The target is a ferredoxin from Pseudomonadota.

Target sequence: MYVILTSKPGQFRTEIADGLRPLAAYDYLFYGIRKATFVIAELVEETKVRVIDEAWSPPIVNEVPSKFLEKFETPERALHELEHLITFGHMDTKLRKR

Starting minibinder sequence: GKIPSEPQYIFLSIFYKNGKPYYLEIRLKDGLKEDPETGEIYPAKIRRAVVIDPENADSDASVQYFDSNADTADEFNAWIDEVKEKVQ

Predicted complex (target, then binder):
């Protein structure tokens, strides 16, 4: 199964934990400005994902069990969902592979 | 303004309510929409907010669901504000 890990510059980052095998990364561009990065990863073993809120000093770490993350049967299905989720009418939104 | 309103929560975000952190993941799910011109009901993908309480993350009761038919960024952002108000 595959999952999507999200990071937003200046807000939070999500660590690639043991049990996850990263496959691809995409930048989300809103009118040419990078607002997020998505990593599509294989979930090879259930884990707790560290979501690090960088708005604090020191940063606050939140552990999210991987069981709560949405699961996709293929990396292509994960990417297709992201492409749909970023679409709002005719707005200039893009995924750019890193 | 010149740049349209950005949809705030594309896939995953963190927000705080009463000092307590929550995760919000946006998913697509199968649902129904209504054509505003004809009233016809048709199958469509809709957005679902899945809100997770990480302080109680070992319990299935830590998850709340909210569905949206929003088509525009402004409608979606207003709905996200409603979700934050309703989250327990």

All structures and outcomes described here are computed predictions, and none has been tested by experiment.

## Round 1

Problem: What happens when two binder loop residues are replaced, P4Y and F11G?

Solution: Predicted binding is about the same, and the starting design remains the parent, the best design so far. Tyr4 loses proline's contacts with target Tyr31 and Met91, while Gly11 gives up nearly all of phenylalanine's packing against target Ile4, Phe38, Leu82 and Leu85. A new backbone hydrogen bond from binder Leu12 to target Thr6 may compensate.

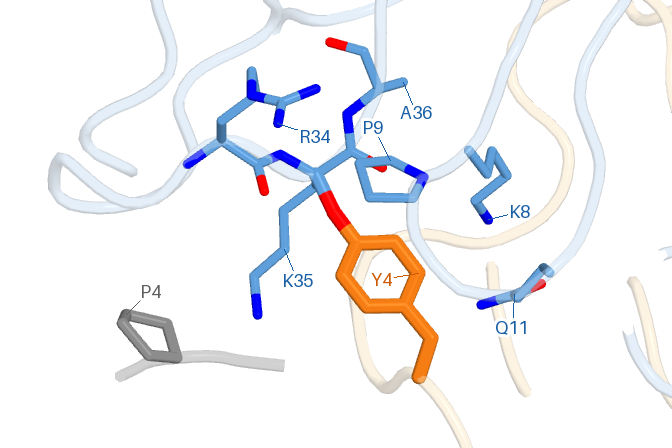
P4Y near target Arg34 and Lys35, with the old binder laid onto the new pose, the old side chain gray, the new one orange and target residues blue. Each close-up shows one of several predicted models, with close polar atoms joined by dashes; the description keeps to bonds found in a majority of the models.

## Round 2

Problem: How does the binder fare with F11Y in a loop and A73L in its helix?

Solution: Predicted affinity holds level, so the parent stays. Tyr11 keeps most of phenylalanine's contacts, leaving target Phe38 but hydrogen bonding to Glu70. Leu73 reaches target Phe30 and Phe88 as well as Met91. The added contacts bring no evident benefit.

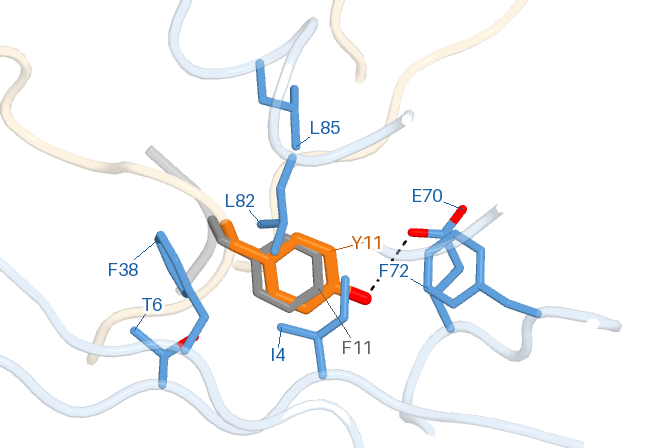
F11Y among target Ile4, Phe38, Glu70, Leu82 and Leu85.

## Round 3

Problem: What follows from Y23F in the binder's second strand and A73P in its helix?

Solution: There is little change in predicted binding, and neither replacement is kept. Phe23 meets target Val51, Asn62 and Val64 just as tyrosine does, suggesting that the hydroxyl is dispensable. Pro73 retains target Met91 and adds Phe88.

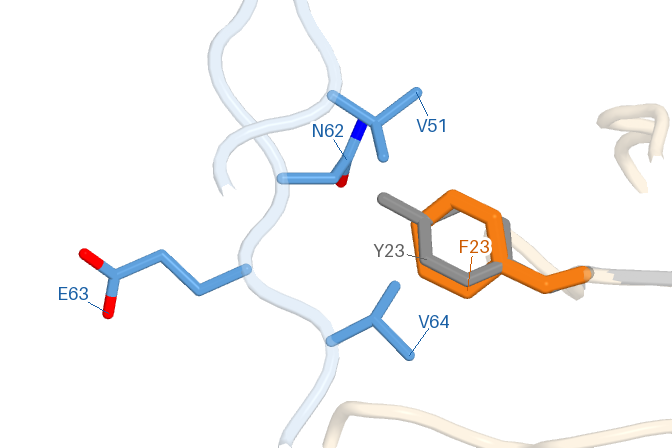
Y23F beside target Val51, Asn62 and Val64.

## Round 4

Problem: R27L and L28N alter neighbors in the binder's second strand. What is the effect?

Solution: Predicted binding is weaker, and the parent stands. Leu27 still touches target Glu70 but cannot make arginine's hydrogen bond to the Phe68 backbone. Asn28 keeps leucine's contacts and adds hydrogen bonds to target Glu81 and His84. These may not repay the cost of taking an amide out of water, though either replacement could be responsible.

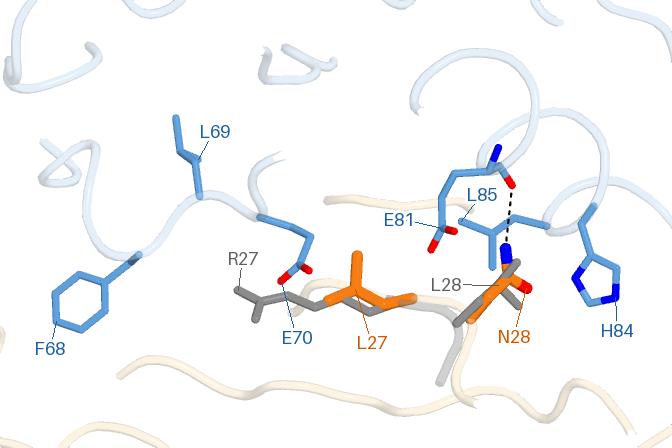
R27L and L28N with target Phe68, Glu70, Glu81, His84 and Leu85.

## Round 5

Problem: What do Y16N and Y23F, in the binder's first and second strands, do together?

Solution: They leave predicted affinity roughly where it is, and the parent is retained. Tyr16 lies against target Asp53 and hydrogen bonds to it, whereas the shorter Asn16 only grazes Asp53 and Trp56. Phe23 trades target Asn62 for Leu69. The bond to Asp53 appears nonessential in this setting.

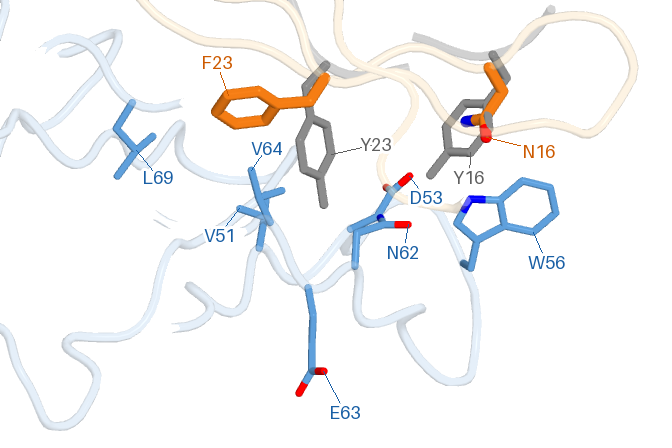
Y16N and Y23F with target Val51, Asp53, Trp56 and Val64.

## Round 6

Problem: Suppose Y23F is paired with the loop replacement I10P. What results?

Solution: Predicted binding matches the parent's closely, so the pair is set aside. Phe23 preserves tyrosine's contacts. Pro10 loses isoleucine's hydrophobic contacts with target Tyr28, Phe38 and Ile86, merely brushing Lys8 and Leu85. The contacts do not explain why this loss is tolerated.

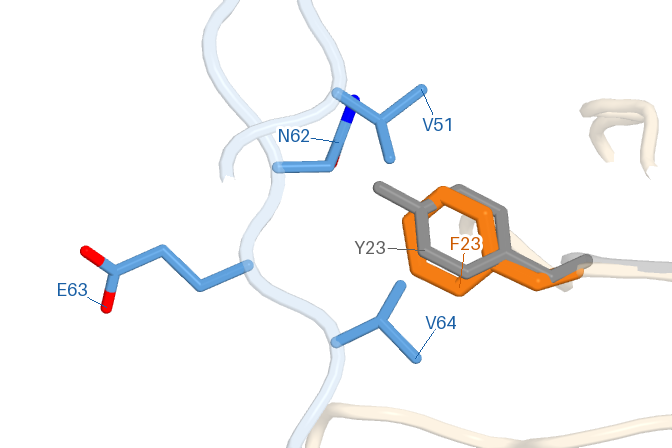
Y23F with target Val51, Asn62, Glu63 and Val64.

## Round 7

Problem: How does the binder respond to E25L and L28K in its second strand?

Solution: Predicted affinity falls sharply, and both are rejected. Leu25 touches target Leu69 but lacks glutamate's hydrogen bond to the Glu70 backbone. Lys28 forms a salt bridge with target Glu81 while losing Leu85. The lost bond and hydrophobic packing plausibly outweigh the new charge pair.

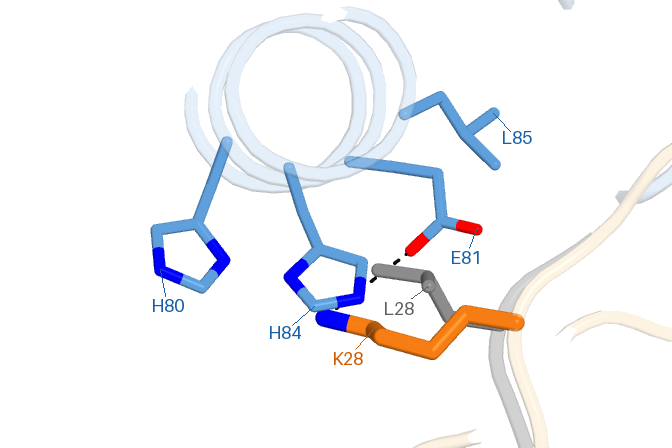
L28K beside target Glu81, His84 and Leu85.

## Round 8

Problem: Two loop prolines in the binder change, P4D and P54L. What happens?

Solution: Predicted binding is stronger, and this design becomes the parent. Pro54 hardly reaches the target, whereas Leu54 rests against target Asn62 and Val64. Binder Ile14 also gains contact with Asn62, and binder Tyr16 hydrogen bonds to it. Asp4 loses target Tyr31 and Met91, so fuller packing around Leu54 is the likelier explanation, although neither replacement is tested alone.

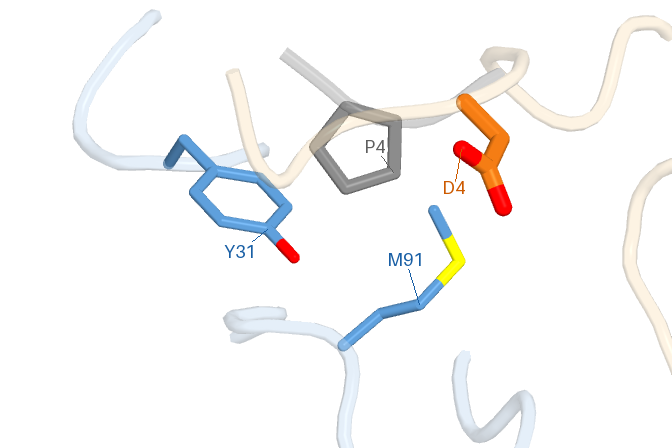
P4D with target Tyr31 and Met91.

## Round 9

Problem: What comes of E25L and R27S in the second strand of this parent?

Solution: The pair gives weaker predicted binding and is dropped. Binder Glu25 and Arg27 hydrogen bond to the target backbone at Glu70 and Phe68, respectively. Leu25 and Ser27 make neither bond and only skim the surface, which probably accounts for the decline.

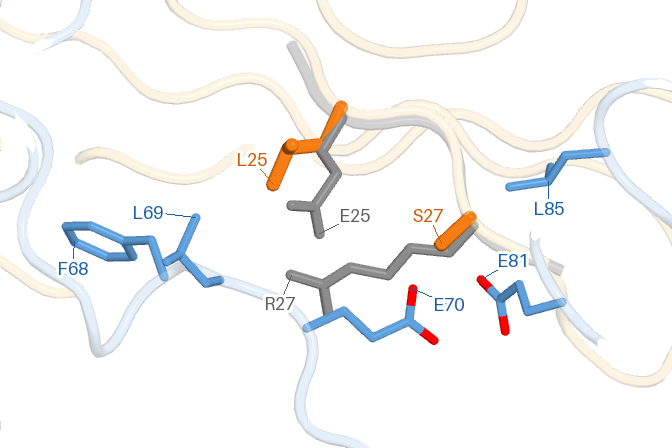
E25L and R27S with target Phe68, Glu70, Glu81 and Leu85.

## Round 10

Problem: What is the effect of R27P in the binder's second strand with F76W in its helix?

Solution: Predicted binding is much weaker, so the parent stays. Pro27 retains contact with target Glu70 but loses the bond to Phe68. Proline also lacks a backbone amide hydrogen and may distort the strand. Trp76 meets target Phe88 as phenylalanine does, while hydrogen bonds to target Lys8 and Thr87 disappear elsewhere.

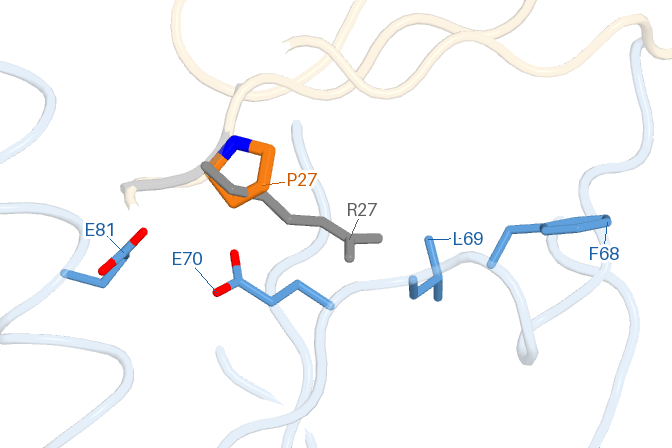
R27P near target Phe68, Leu69 and Glu70.

## Round 11

Problem: How do Y23F in the second strand and A73L in the helix behave in combination?

Solution: Predicted affinity is essentially unchanged, and neither is carried forward. Phe23 keeps tyrosine's contacts with target Val64 and Leu69. Leu73 adds target Phe30 to Phe88 and Met91, but as in round 2, extra bulk here seems unnecessary.

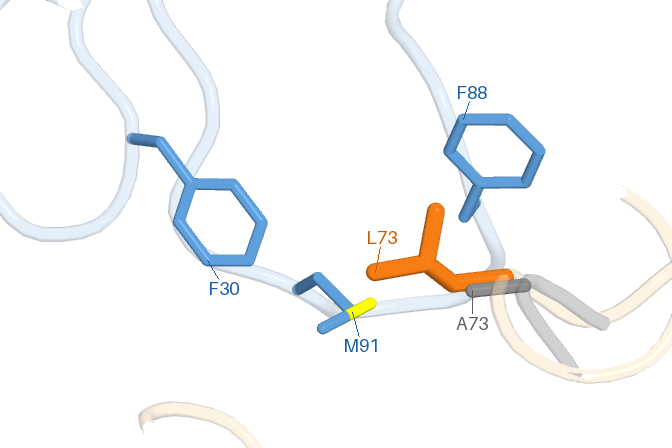
A73L with target Phe30, Phe88 and Met91.

## Round 12

Problem: E6D and A57D put aspartate into two binder loops. What follows?

Solution: No clear shift in predicted binding results, and the parent remains. Asp6, shorter than glutamate but equally charged, keeps the salt bridge to target Lys35 and the contact with Phe30. Asp57 sits against target Pro65 and Phe68, as alanine does.

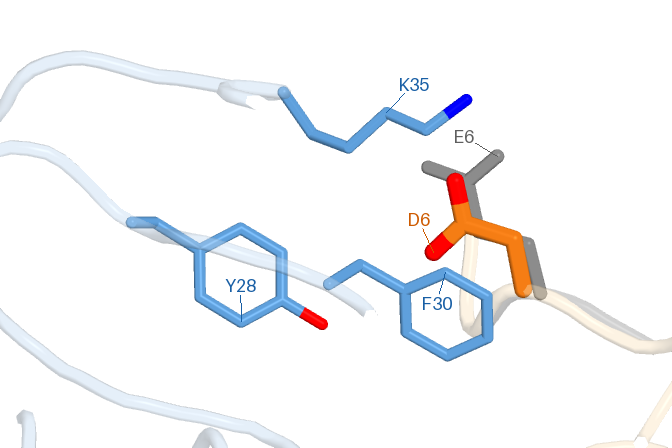
E6D beside target Tyr28, Phe30 and Lys35.

## Round 13

Problem: What if arginines in the binder's second and third strands become aromatic, R27W and R47Y?

Solution: Predicted affinity falls, and the arginines are retained. Trp27 spreads across target Ile4, Glu70, Phe72, Glu81 and Leu85 but loses the bond to Phe68. Tyr47 keeps target Phe88 as a neighbor but lacks arginine's bonds to the backbone of Leu85 and Thr87. Broader packing apparently does not substitute for these hydrogen bonds.

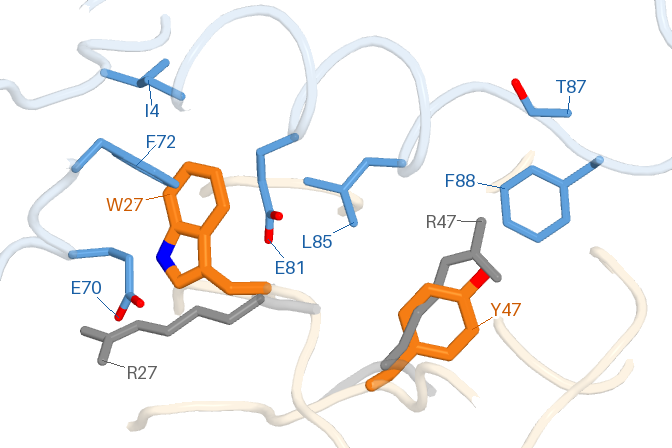
R27W and R47Y with target Glu70, Phe72, Leu85, Thr87 and Phe88.

## Round 14

Problem: How does the binder fare with I10M in a loop and R27K in the second strand?

Solution: It has weaker predicted binding, leaving the parent in place. Met10 exchanges target Phe38 for Phe88. Lys27 preserves the positive charge and contact with target Glu70, yet loses the bond to Phe68. Charge alone may therefore be insufficient, although Met10 could contribute, and binder Gln8 also loses its bond to target Lys8.

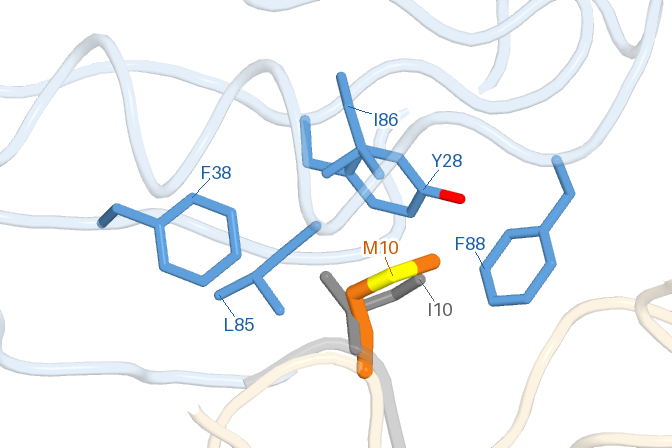
I10M among target Tyr28, Phe38, Ile86 and Phe88.

## Round 15

Problem: What results from Y9A in a binder loop and L12A in the first strand?

Solution: Predicted affinity rises, and both replacements enter the parent. Tyr9 has no stable target contact, and Ala9 scarcely reaches target Lys8. Ala12 keeps target Thr6, gives up Phe12 and gains a backbone hydrogen bond to Lys8, while binder Ile14 picks up Phe12. Smaller side chains may let the main chain settle closer.

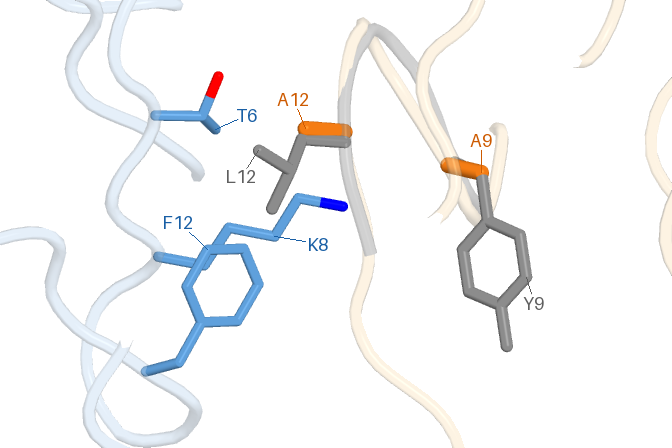
Y9A and L12A with target Thr6, Lys8 and Phe12.

## Round 16

Problem: What do A12T and E25V do in the binder's first and second strands?

Solution: Predicted binding is weaker, and neither is adopted. Thr12 keeps the backbone bond to target Lys8 and adds contact with Phe12. Val25 has no lasting target contact, forfeiting the bond to the Glu70 backbone. That loss is the likelier cause, since both E25L variants share it.

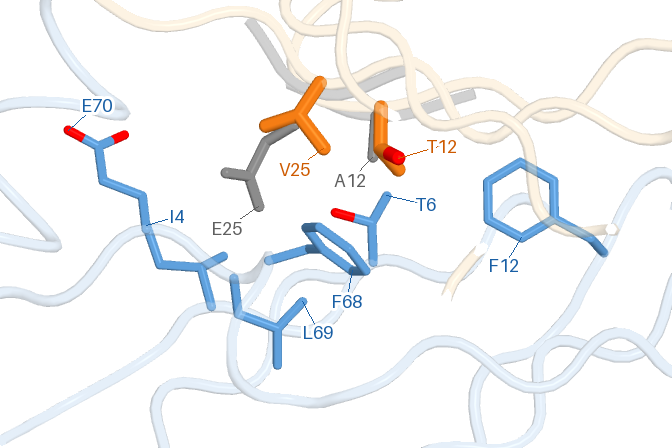
A12T and E25V with target Thr6, Phe12, Leu69 and Glu70.

## Round 17

Problem: What happens with F11A in a binder loop and F76H in the helix?

Solution: Predicted affinity rises, and this design becomes the parent. Ala11 touches only target Phe38, relinquishing Ile4, Leu82 and Leu85, while binder Ile10 gains a backbone hydrogen bond to target Lys8. His76 preserves the contact with target Phe88. A less crowded loop may permit the new bond, but the two replacements cannot be separated, and glycine at position 11 brings no gain when paired with P4Y.

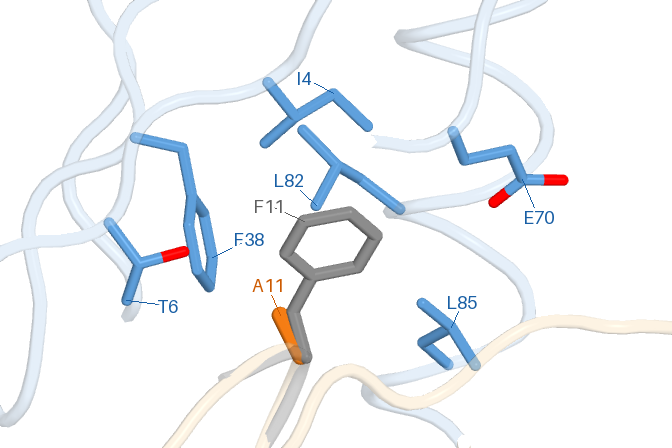
F11A among target Ile4, Phe38, Leu82 and Leu85.

## What the predictions favor

The best design carries P4D, Y9A, F11A, L12A, P54L and F76H, and its predicted binding is far stronger than that of the start.

Its sequence: GKIDSEPQAIAASIFYKNGKPYYLEIRLKDGLKEDPETGEIYPAKIRRAVVIDLENADSDASVQYFDSNADTADEHNAWIDEVKEKVQ

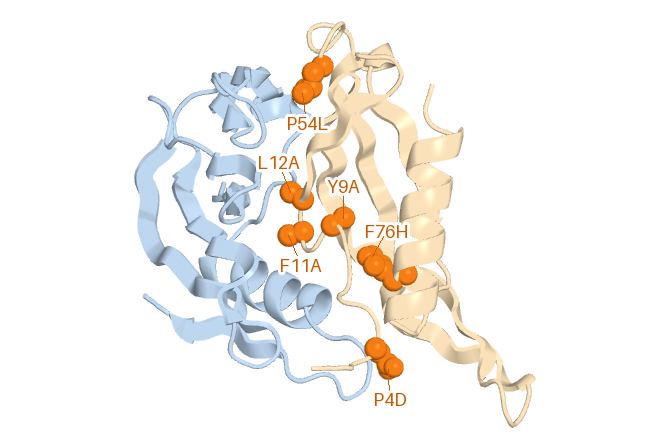
The whole final complex, with the target pale blue, the binder pale orange and side chains that differ from the start as orange spheres.

The predictions favor binder side chains that hydrogen bond to the target's backbone: Glu25, despite the nearby negative charge of target Glu70, Arg27 and, on thinner evidence, Arg47. They also favor hydrophobic Leu28 against the target helix bearing Glu81, His84 and Leu85. Every variant that replaces one of these binder residues has weaker predicted binding, though all replacements come in pairs, so individual roles are inferred.

Elsewhere on the binder, the predictions favor alanines at positions 9, 11 and 12, along the stretch whose backbone bonds to target Lys8, and leucine at 54 against target Asn62 and Val64. Either acid tried serves at binder position 6, tyrosine or phenylalanine at 23, and phenylalanine or histidine at 76. Extra bulk at 73 offers no predicted gain. The changes to avoid are hydrophobic residues at 25, polar ones at 28, and giving up arginine at 27, even for the same charge or a larger contact surface.